# Fitting a minibinder to a SAF domain

How do you get a grip on a surface where oily side chains and charges sit side by side? Burying a nonpolar group usually pays, but burying the charge next door costs energy unless something replaces its water. That is the problem at our site on a SAF domain-containing protein from Micrococcales.

Here is the target: MHVGPTTSEAESQRLRRSLFVVKDVRAGEEITAENVRSIRPAGGLEPRYLDVVLGRTFAKDVERGTPLSWDLV

And here is our starting minibinder, 78 residues long: MSPRERFEAFMERLYRRGERDPEAALEEAEAYIEGIQNGTIPLKDKNGDRVPDEEFDRFMDFMEDLEERYLAEKRARQ

The predicted pose of the binder on its target:
């Protein structure tokens, strides 16, 4: 092994991810893996919170491309 | 250029770059999402032109593929 993705570098790459709303949604709509995804860049909730928000509902109408935040849940 | 035309051109450029340099392609994709987030890159316009959800999903999927390729490429160089 020379230089390249290792556990440490793979972890660093994952830290650049966050949760984003990837479909236009309305308030009251269920949060699913189809409308919220863990993607780059950072700026949304940390990916570990995906399991927390799945199955809840959006508190507001949200446009596709918006980083997920606690005020939207 | 319409939002769809702009997005299509971006995706073609991203595919091409991703073949040679997955890390640079990921950085370009990240910048594009940041542009969407901050309003400098519109996904729709006043004429009703809109990047289809299916195309946006393919973009999301391709970013995952790029990341996998990047990690695999780095691992193979060990």
């Amino acid at each position: 092994m020379h230089v390249g993705p290792t556990t440490s570098e793979a972890e660093s790459q994952r830290l650049r991810r966050s949760l984003f709303v990837v479909k236009d949604v309305r308030a009251g709509e269920e949060i699913t893996a189809e409308n919220v995804r863990s993607i780059r860049p950072a700026g949304g909730l940390e990916p570990r919170y995906l399991d927390v928000v799945l199955g809840r509902t959006f508190a507001k109408d949200v446009e596709r491309g918006t980083p997920l935040s606690w005020d939207l849940v | 250029m319409s939002p769809r035309e702009r997005f299509e051109a971006f995706m073609e450029r991203l595919y091409r770059r991703g073949e040679r340099d997955p890390e640079a392609a990921l950085e370009e994709a990240e910048a594009y999402i940041e542009g969407i987030q901050n309003g400098t890159i519109p996904l729709k316009d006043k004429n009703g032109d809109r990047v289809p959800d299916e195309e946006f999903d393919r973009f999301m999927d391709f970013m995952e593929d790029l990341e996998e390729r990047y990690l695999a490429e780095k691992r193979a160089r060990q």

Every structure and every effect on binding here is a computed guess, presumably reasonable, but never measured.

The binder meets the target with its second helix, its third helix and the loop between them. Each round makes two swaps in the best design so far, which I call the reference.

## Helix 3 and the surface around the target's Val22

Round one makes L26F and M60L. With these swaps, the binder likely ranks below the reference. On helix 2, Phe26 rests against the target's Arg40, as leucine did. On helix 3, Leu60 keeps methionine's contacts with the target's Arg37 and Ile39 and adds Val22. But the binder's Phe56 leaves that valine, and its Glu30 loses the target's Arg16 and Pro41. The cost may lie in these disturbed neighbours.

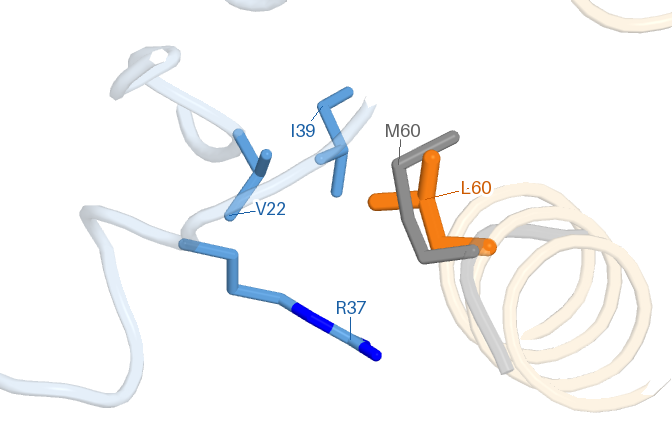
M60L beside the target's Val22, Arg37 and Ile39, with the old side chain in gray, the new one in orange and the target's residues in blue. Only one of the repeated predictions is pictured each time, with dashes for its possible hydrogen bonds; the text follows the consensus of the predictions, so the two can differ.

In round two, the F56N and L71F variant is predicted to perform far worse than the reference. Both sites are on helix 3, where Phe56 normally covers the target's Val22 and Arg64, and Leu71 touches its Ala10 and Gln13. The variant has no reliable placement, so I cannot describe new contacts. A small, polar asparagine is plausibly a poor substitute for a broad ring.

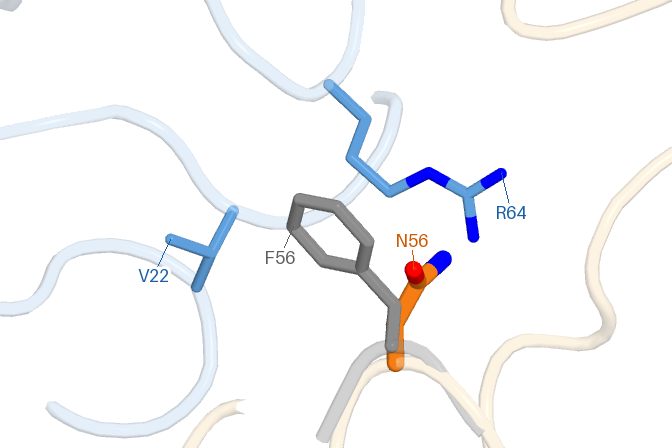
F56N, laid onto the earlier design's pose, near the target's Val22 and Arg64.

Round three makes F56H and E64D, and my guess from the prediction is that they greatly weaken binding. Again, the pose is uncertain. Histidine keeps a ring at 56, but a smaller, more polar one, while aspartate shortens the helix 3 side chain that forms a salt bridge with the target's Arg37. Either could hurt.

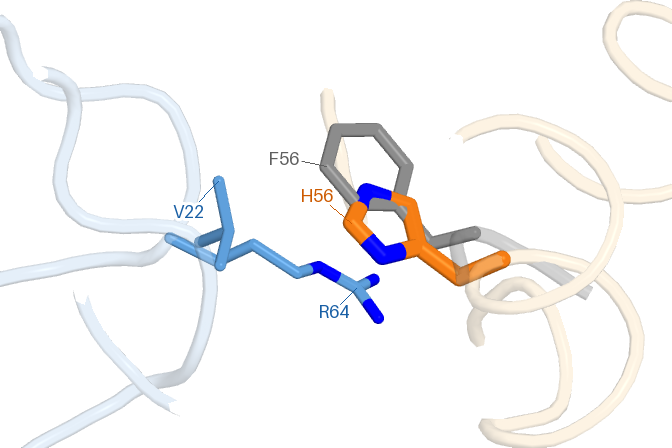
F56H, superimposed on the earlier design's pose, with the target's Val22 and Arg64.

## Helix 2 and its neighbours across the interface

Round four brings R17L and Q37M, which, compared with the reference, produce tighter predicted binding. The binder's position 17, on helix 1, has no lasting contact with the target before or after. On helix 2, Gln37 touches only the target's Pro67, whereas Met37 also reaches Phe20 and Pro41. A flexible, nonpolar chain suits that cluster of rings, which is my likeliest explanation, though the swaps are not tested apart. Both go into the new reference.

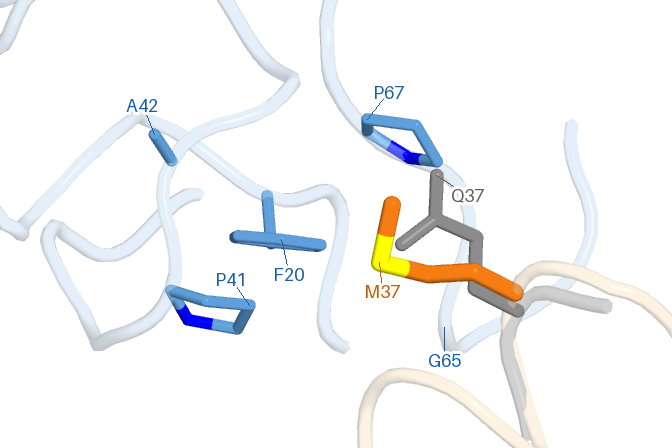
Q37M among the target's Phe20, Pro41 and Pro67.

Round five introduces E34P and F56L. With both present, the binder's hold is expected to loosen sharply. Pro34 gives up glutamate's contact with the target's Pro41, and proline may distort helix 2, since the binder's Ile33 and Met37 both lose the target's Phe20. Leu56 still touches the target's Arg64 but misses Val22, so being nonpolar may not be enough there.

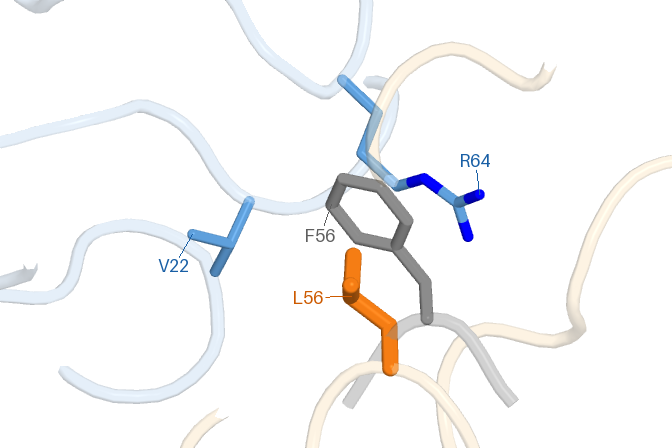
F56L next to the target's Val22 and Arg64.

In round six, introducing E30W and K44R leaves predicted affinity about unchanged. On helix 2, Trp30 trades a salt bridge with the target's Arg40 for packing against Arg14 and Leu15. In the loop, Arg44 keeps lysine's bridge to the target's Glu63 and adds Asp24. Meanwhile, the binder's Leu26 and Met63 leave the target's Arg40. Gains and losses seem to cancel, and we keep the reference.

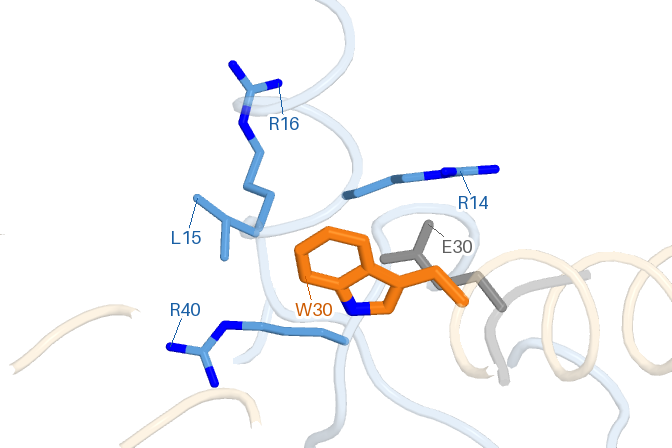
E30W with the target's Arg14, Leu15, Arg16 and Arg40.

Round seven makes E30I and D53Q, and with them the binder likely ranks above the reference. Ile30 also surrenders the salt bridge, but it stays against the target's Arg40 and adds Leu15 and Pro41, suggesting that this spot welcomes a compact hydrocarbon. On helix 3, Gln53 still leans on the target's Lys23, replaces aspartate's bridge to Arg64 with a hydrogen bond, and bonds to the backbone of Val22. Its longer side chain ends in an amide that can both donate and accept. Either swap could be responsible, and both are carried forward.

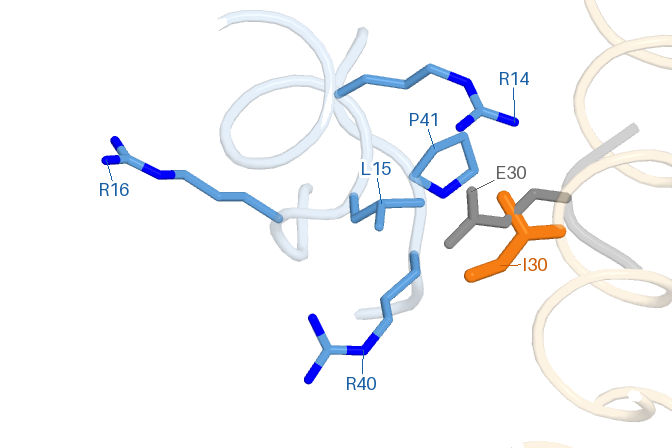
E30I beside the target's Leu15, Arg40 and Pro41.

## The middle of the interface, from the target's Arg37 to Gly65

In round eight, the F56I and D61G variant performs worse than the reference in the prediction. Like leucine, Ile56 keeps the target's Arg64 and loses Val22. Gly61 removes a salt bridge to the target's Arg37 and may make helix 3 floppier. Next door, the binder's Met60 comes away from the target's Arg37 and Ile39.

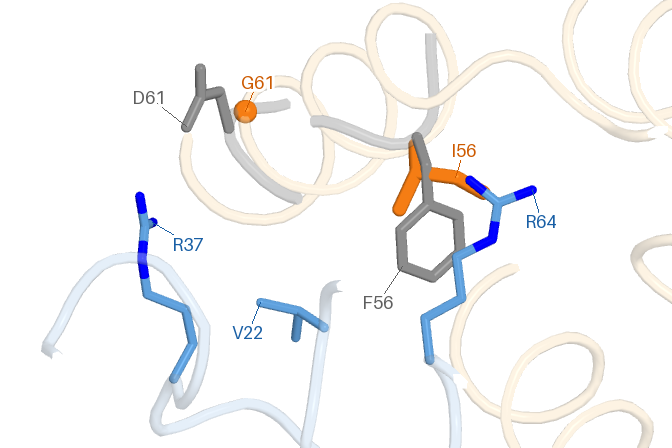
F56I and D61G with the target's Val22, Arg37 and Arg64.

Round nine makes I33W and I36S on helix 2, and I expect them to weaken binding considerably. Trp33 retains isoleucine's contacts with the target's Phe20, Ile39 and Pro41 and extends to Gly65. Ser36 lets go of that same glycine, and the binder's Leu43 loses the target's Arg64. Perhaps the big ring crowds the interface, or serine leaves a gap that isoleucine filled.

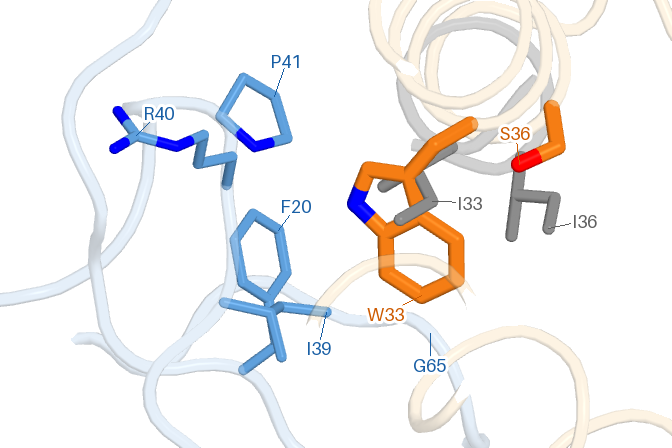
I33W and I36S near the target's Phe20, Ile39, Pro41 and Gly65.

Round ten pairs I36L with E64S, producing looser modelled binding than the reference. Leu36 preserves the contact with the target's Gly65. The binder's Glu64, which in this reference pairs with the target's Arg17, becomes a serine hydrogen-bonded to the target's Arg37. A neutral hydroxyl may be a poor exchange for a negative charge among arginines.

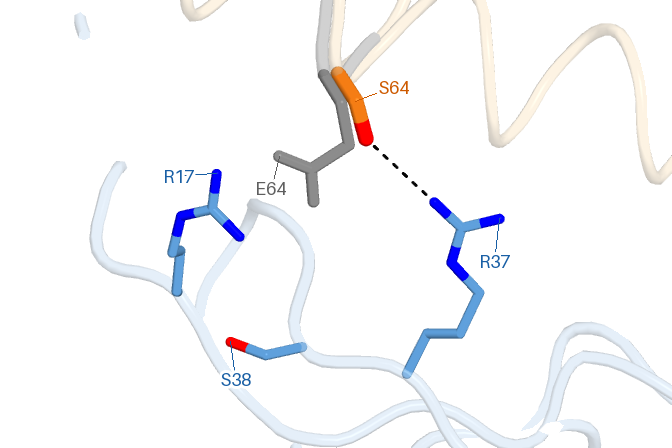
E64S with the target's Arg17, Arg37 and Ser38.

Round eleven makes P42R and M60L. Provided both are present, the binder's hold is predicted to tighten. Loop position 42 makes no persistent target contact as proline or arginine. Leu60 keeps the target's Val22 and Arg37 but drops Ile39, so the contacts do not explain the gain. Recall that M60L was part of a losing pair in round one: its partner swap or the surrounding sequence apparently matters. Both swaps join the reference.

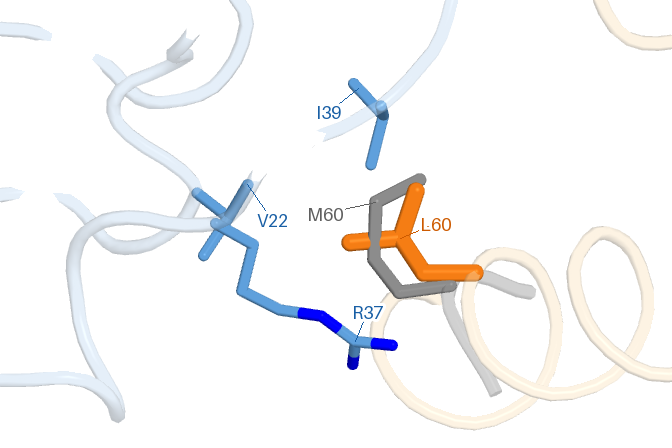
M60L against the target's Val22, Arg37 and Ile39.

## The binder's loop and its flanking helices

In round twelve, introducing I36Y and V51D greatly decreases computed affinity. Tyr36 only grazes the target's Gly65, where isoleucine packed. In the loop, Asp51 loses valine's backbone hydrogen bond to the target's Arg64, and the binder's Arg50 loses its bridge to the target's Asp24. Aspartate has the same backbone atoms as valine, so I suspect the loop has moved.

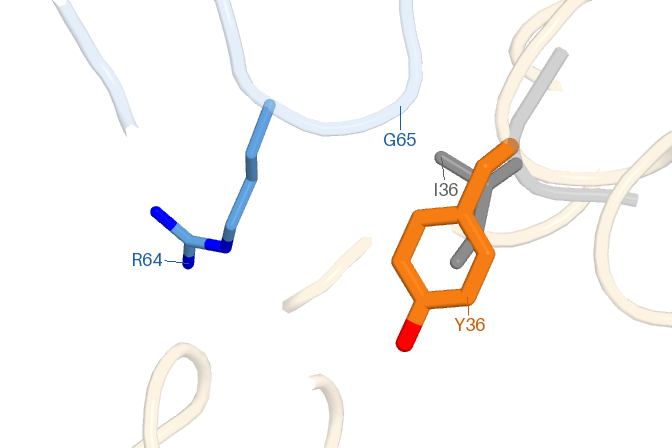
I36Y beside the target's Arg64 and Gly65.

Round thirteen makes L60M and E64F, with which the binder likely ranks below the reference. Met60 stays on the target's Val22 and exchanges Arg37 for Ile39. Phe64 forfeits the salt bridge to the target's Arg17 and finds no stable partner. As with serine, the missing charge is a reasonable suspect.

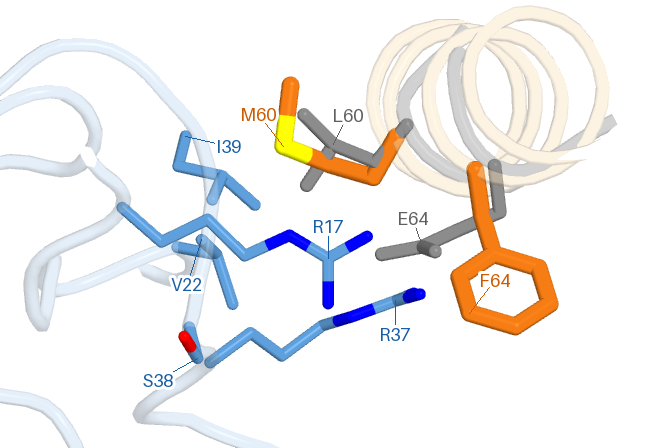
L60M and E64F with the target's Arg17, Val22, Arg37 and Ile39.

In round fourteen, the P52I and L60Y variant is modelled as performing far worse than the reference. Loop position 52 merely brushes the target's Arg64 either way, though proline may help set the loop's shape. Tyr60 touches the target's Val22 and Ile39 but leaves Arg37. The binder's Phe56 loses the target's Val22, and its Met37 loses the target's Pro41, as if the bulky ring were wedging the surfaces apart.

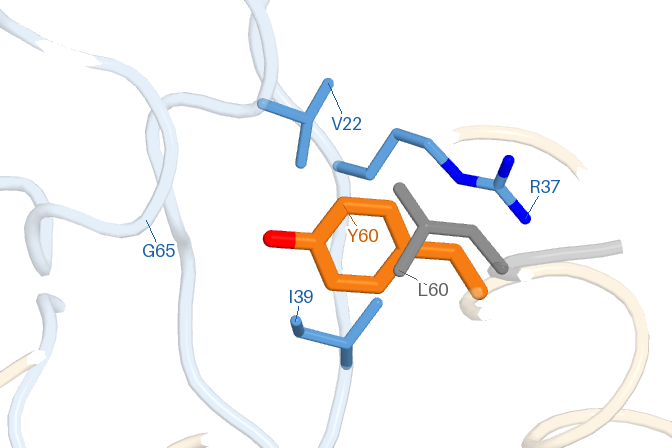
L60Y among the target's Val22, Arg37, Ile39 and Gly65.

Round fifteen makes I33M and E34F, and my expectation is that binding stays about the same. Met33 keeps the target's Phe20 and Pro41 and picks up Ile39. Phe34 remains on the target's Pro41 but sacrifices the bridge to Arg14, while the binder's Ile30 loses the target's Leu15. New packing may offset those losses. The reference stands.

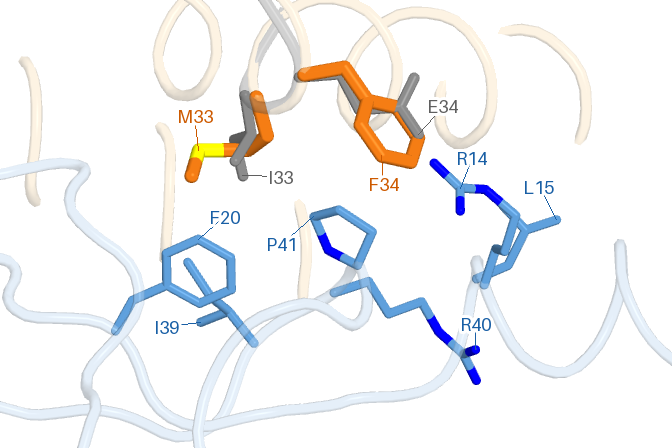
I33M and E34F near the target's Arg14, Phe20, Ile39 and Pro41.

Round sixteen brings I30K and L43W, which yield much looser predicted binding than the reference. Lys30 keeps only the target's Pro41, losing Leu15 and Arg40, and its positive charge is probably unwelcome near the arginines. Trp43 extends leucine's contact with the target's Arg64 to Gly65 and Glu63, even hydrogen-bonding to that glutamate. Yet the whole binder shifts, its Glu34 losing the target's Arg14 and its Ile36 losing the target's Gly65. Local gains need not improve the overall fit.

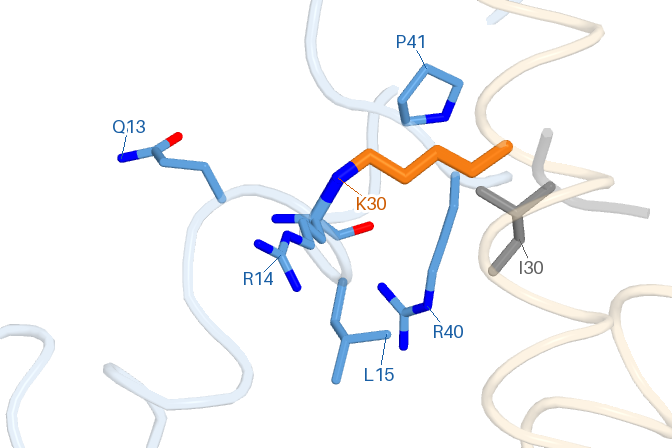
I30K with the target's Arg14, Leu15, Arg40 and Pro41.

Round seventeen makes R50W and Q53W. With these in place, the binder's hold is expected to slacken markedly. Trp50 removes a like charge from beside the target's Arg64, but it also loses the bridge to Asp24 and settles on nothing else. Trp53 still rests on the target's Lys23, without glutamine's hydrogen bonds to Val22 and Arg64. Bulk seems unable to replace these polar pairings.

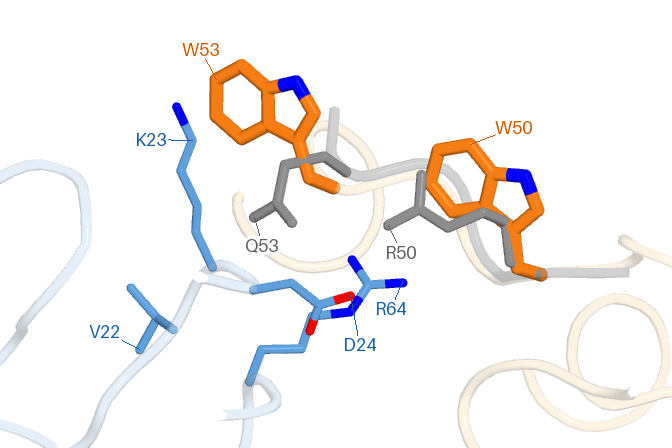
R50W and Q53W near the target's Val22, Lys23, Asp24 and Arg64.

In round eighteen, introducing L60M and E64I lowers predicted affinity. Met60 again moves from the target's Arg37 to Ile39. Ile64 loses the bridge to the target's Arg17 and only skims Arg37 and Ser38. This again suggests a preference for glutamate, though methionine may share the blame.

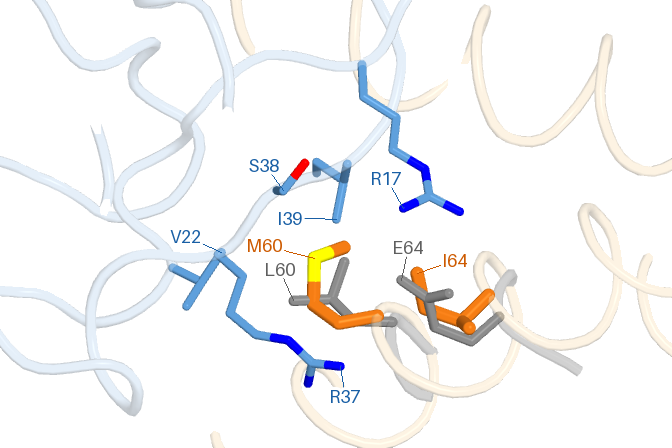
L60M and E64I beside the target's Arg17, Val22, Arg37 and Ile39.

## The whole interface

The best design is the reference from round eleven, carrying R17L, E30I, Q37M, P42R, D53Q and M60L. It is predicted to bind far better than the start, and its interface is modelled with confidence.

Here is its sequence: MSPRERFEAFMERLYRLGERDPEAALEEAIAYIEGIMNGTIRLKDKNGDRVPQEEFDRFLDFMEDLEERYLAEKRARQ

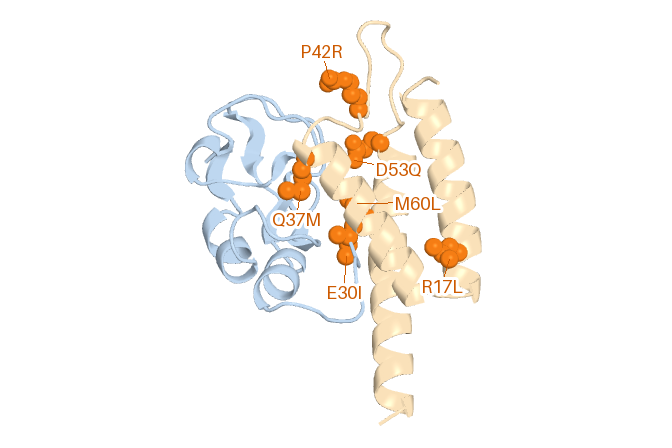
The final complex, with the target in pale blue, the binder in pale orange and the side chains that differ from the start as orange spheres.

So what does this target want? The swaps come in pairs, so each preference is an inference. On helix 2, the predictions favor medium-sized nonpolar side chains: Ile30, Ile33 and Met37 over the patch formed by the target's Leu15, Phe20, Pro41 and Pro67, and Ile36 against the target's Gly65. On helix 3, they favor Phe56 spanning the target's Val22 and Arg64, with Leu60 alongside. Every variant that replaces that phenylalanine ranks lower.

Around this core, they favor matched polar groups. The binder's Gln53 and the backbone of its Val51 supply hydrogen bonds, and its Lys44 and Arg50 meet the target's Glu63 and Asp24. Its acidic Glu34, Asp61, Glu64 and Glu67 face the target's Arg14, Arg37, Arg17 and Arg40.

The predictions argue against proline or glycine within the contacting helices, lysine at 30, bulky rings at 33, 36 or 60, and hydrophobic replacements for the polar residues at 50, 53 and 64. They favor a binder that covers the oily patches snugly and gives the surrounding charges a partner.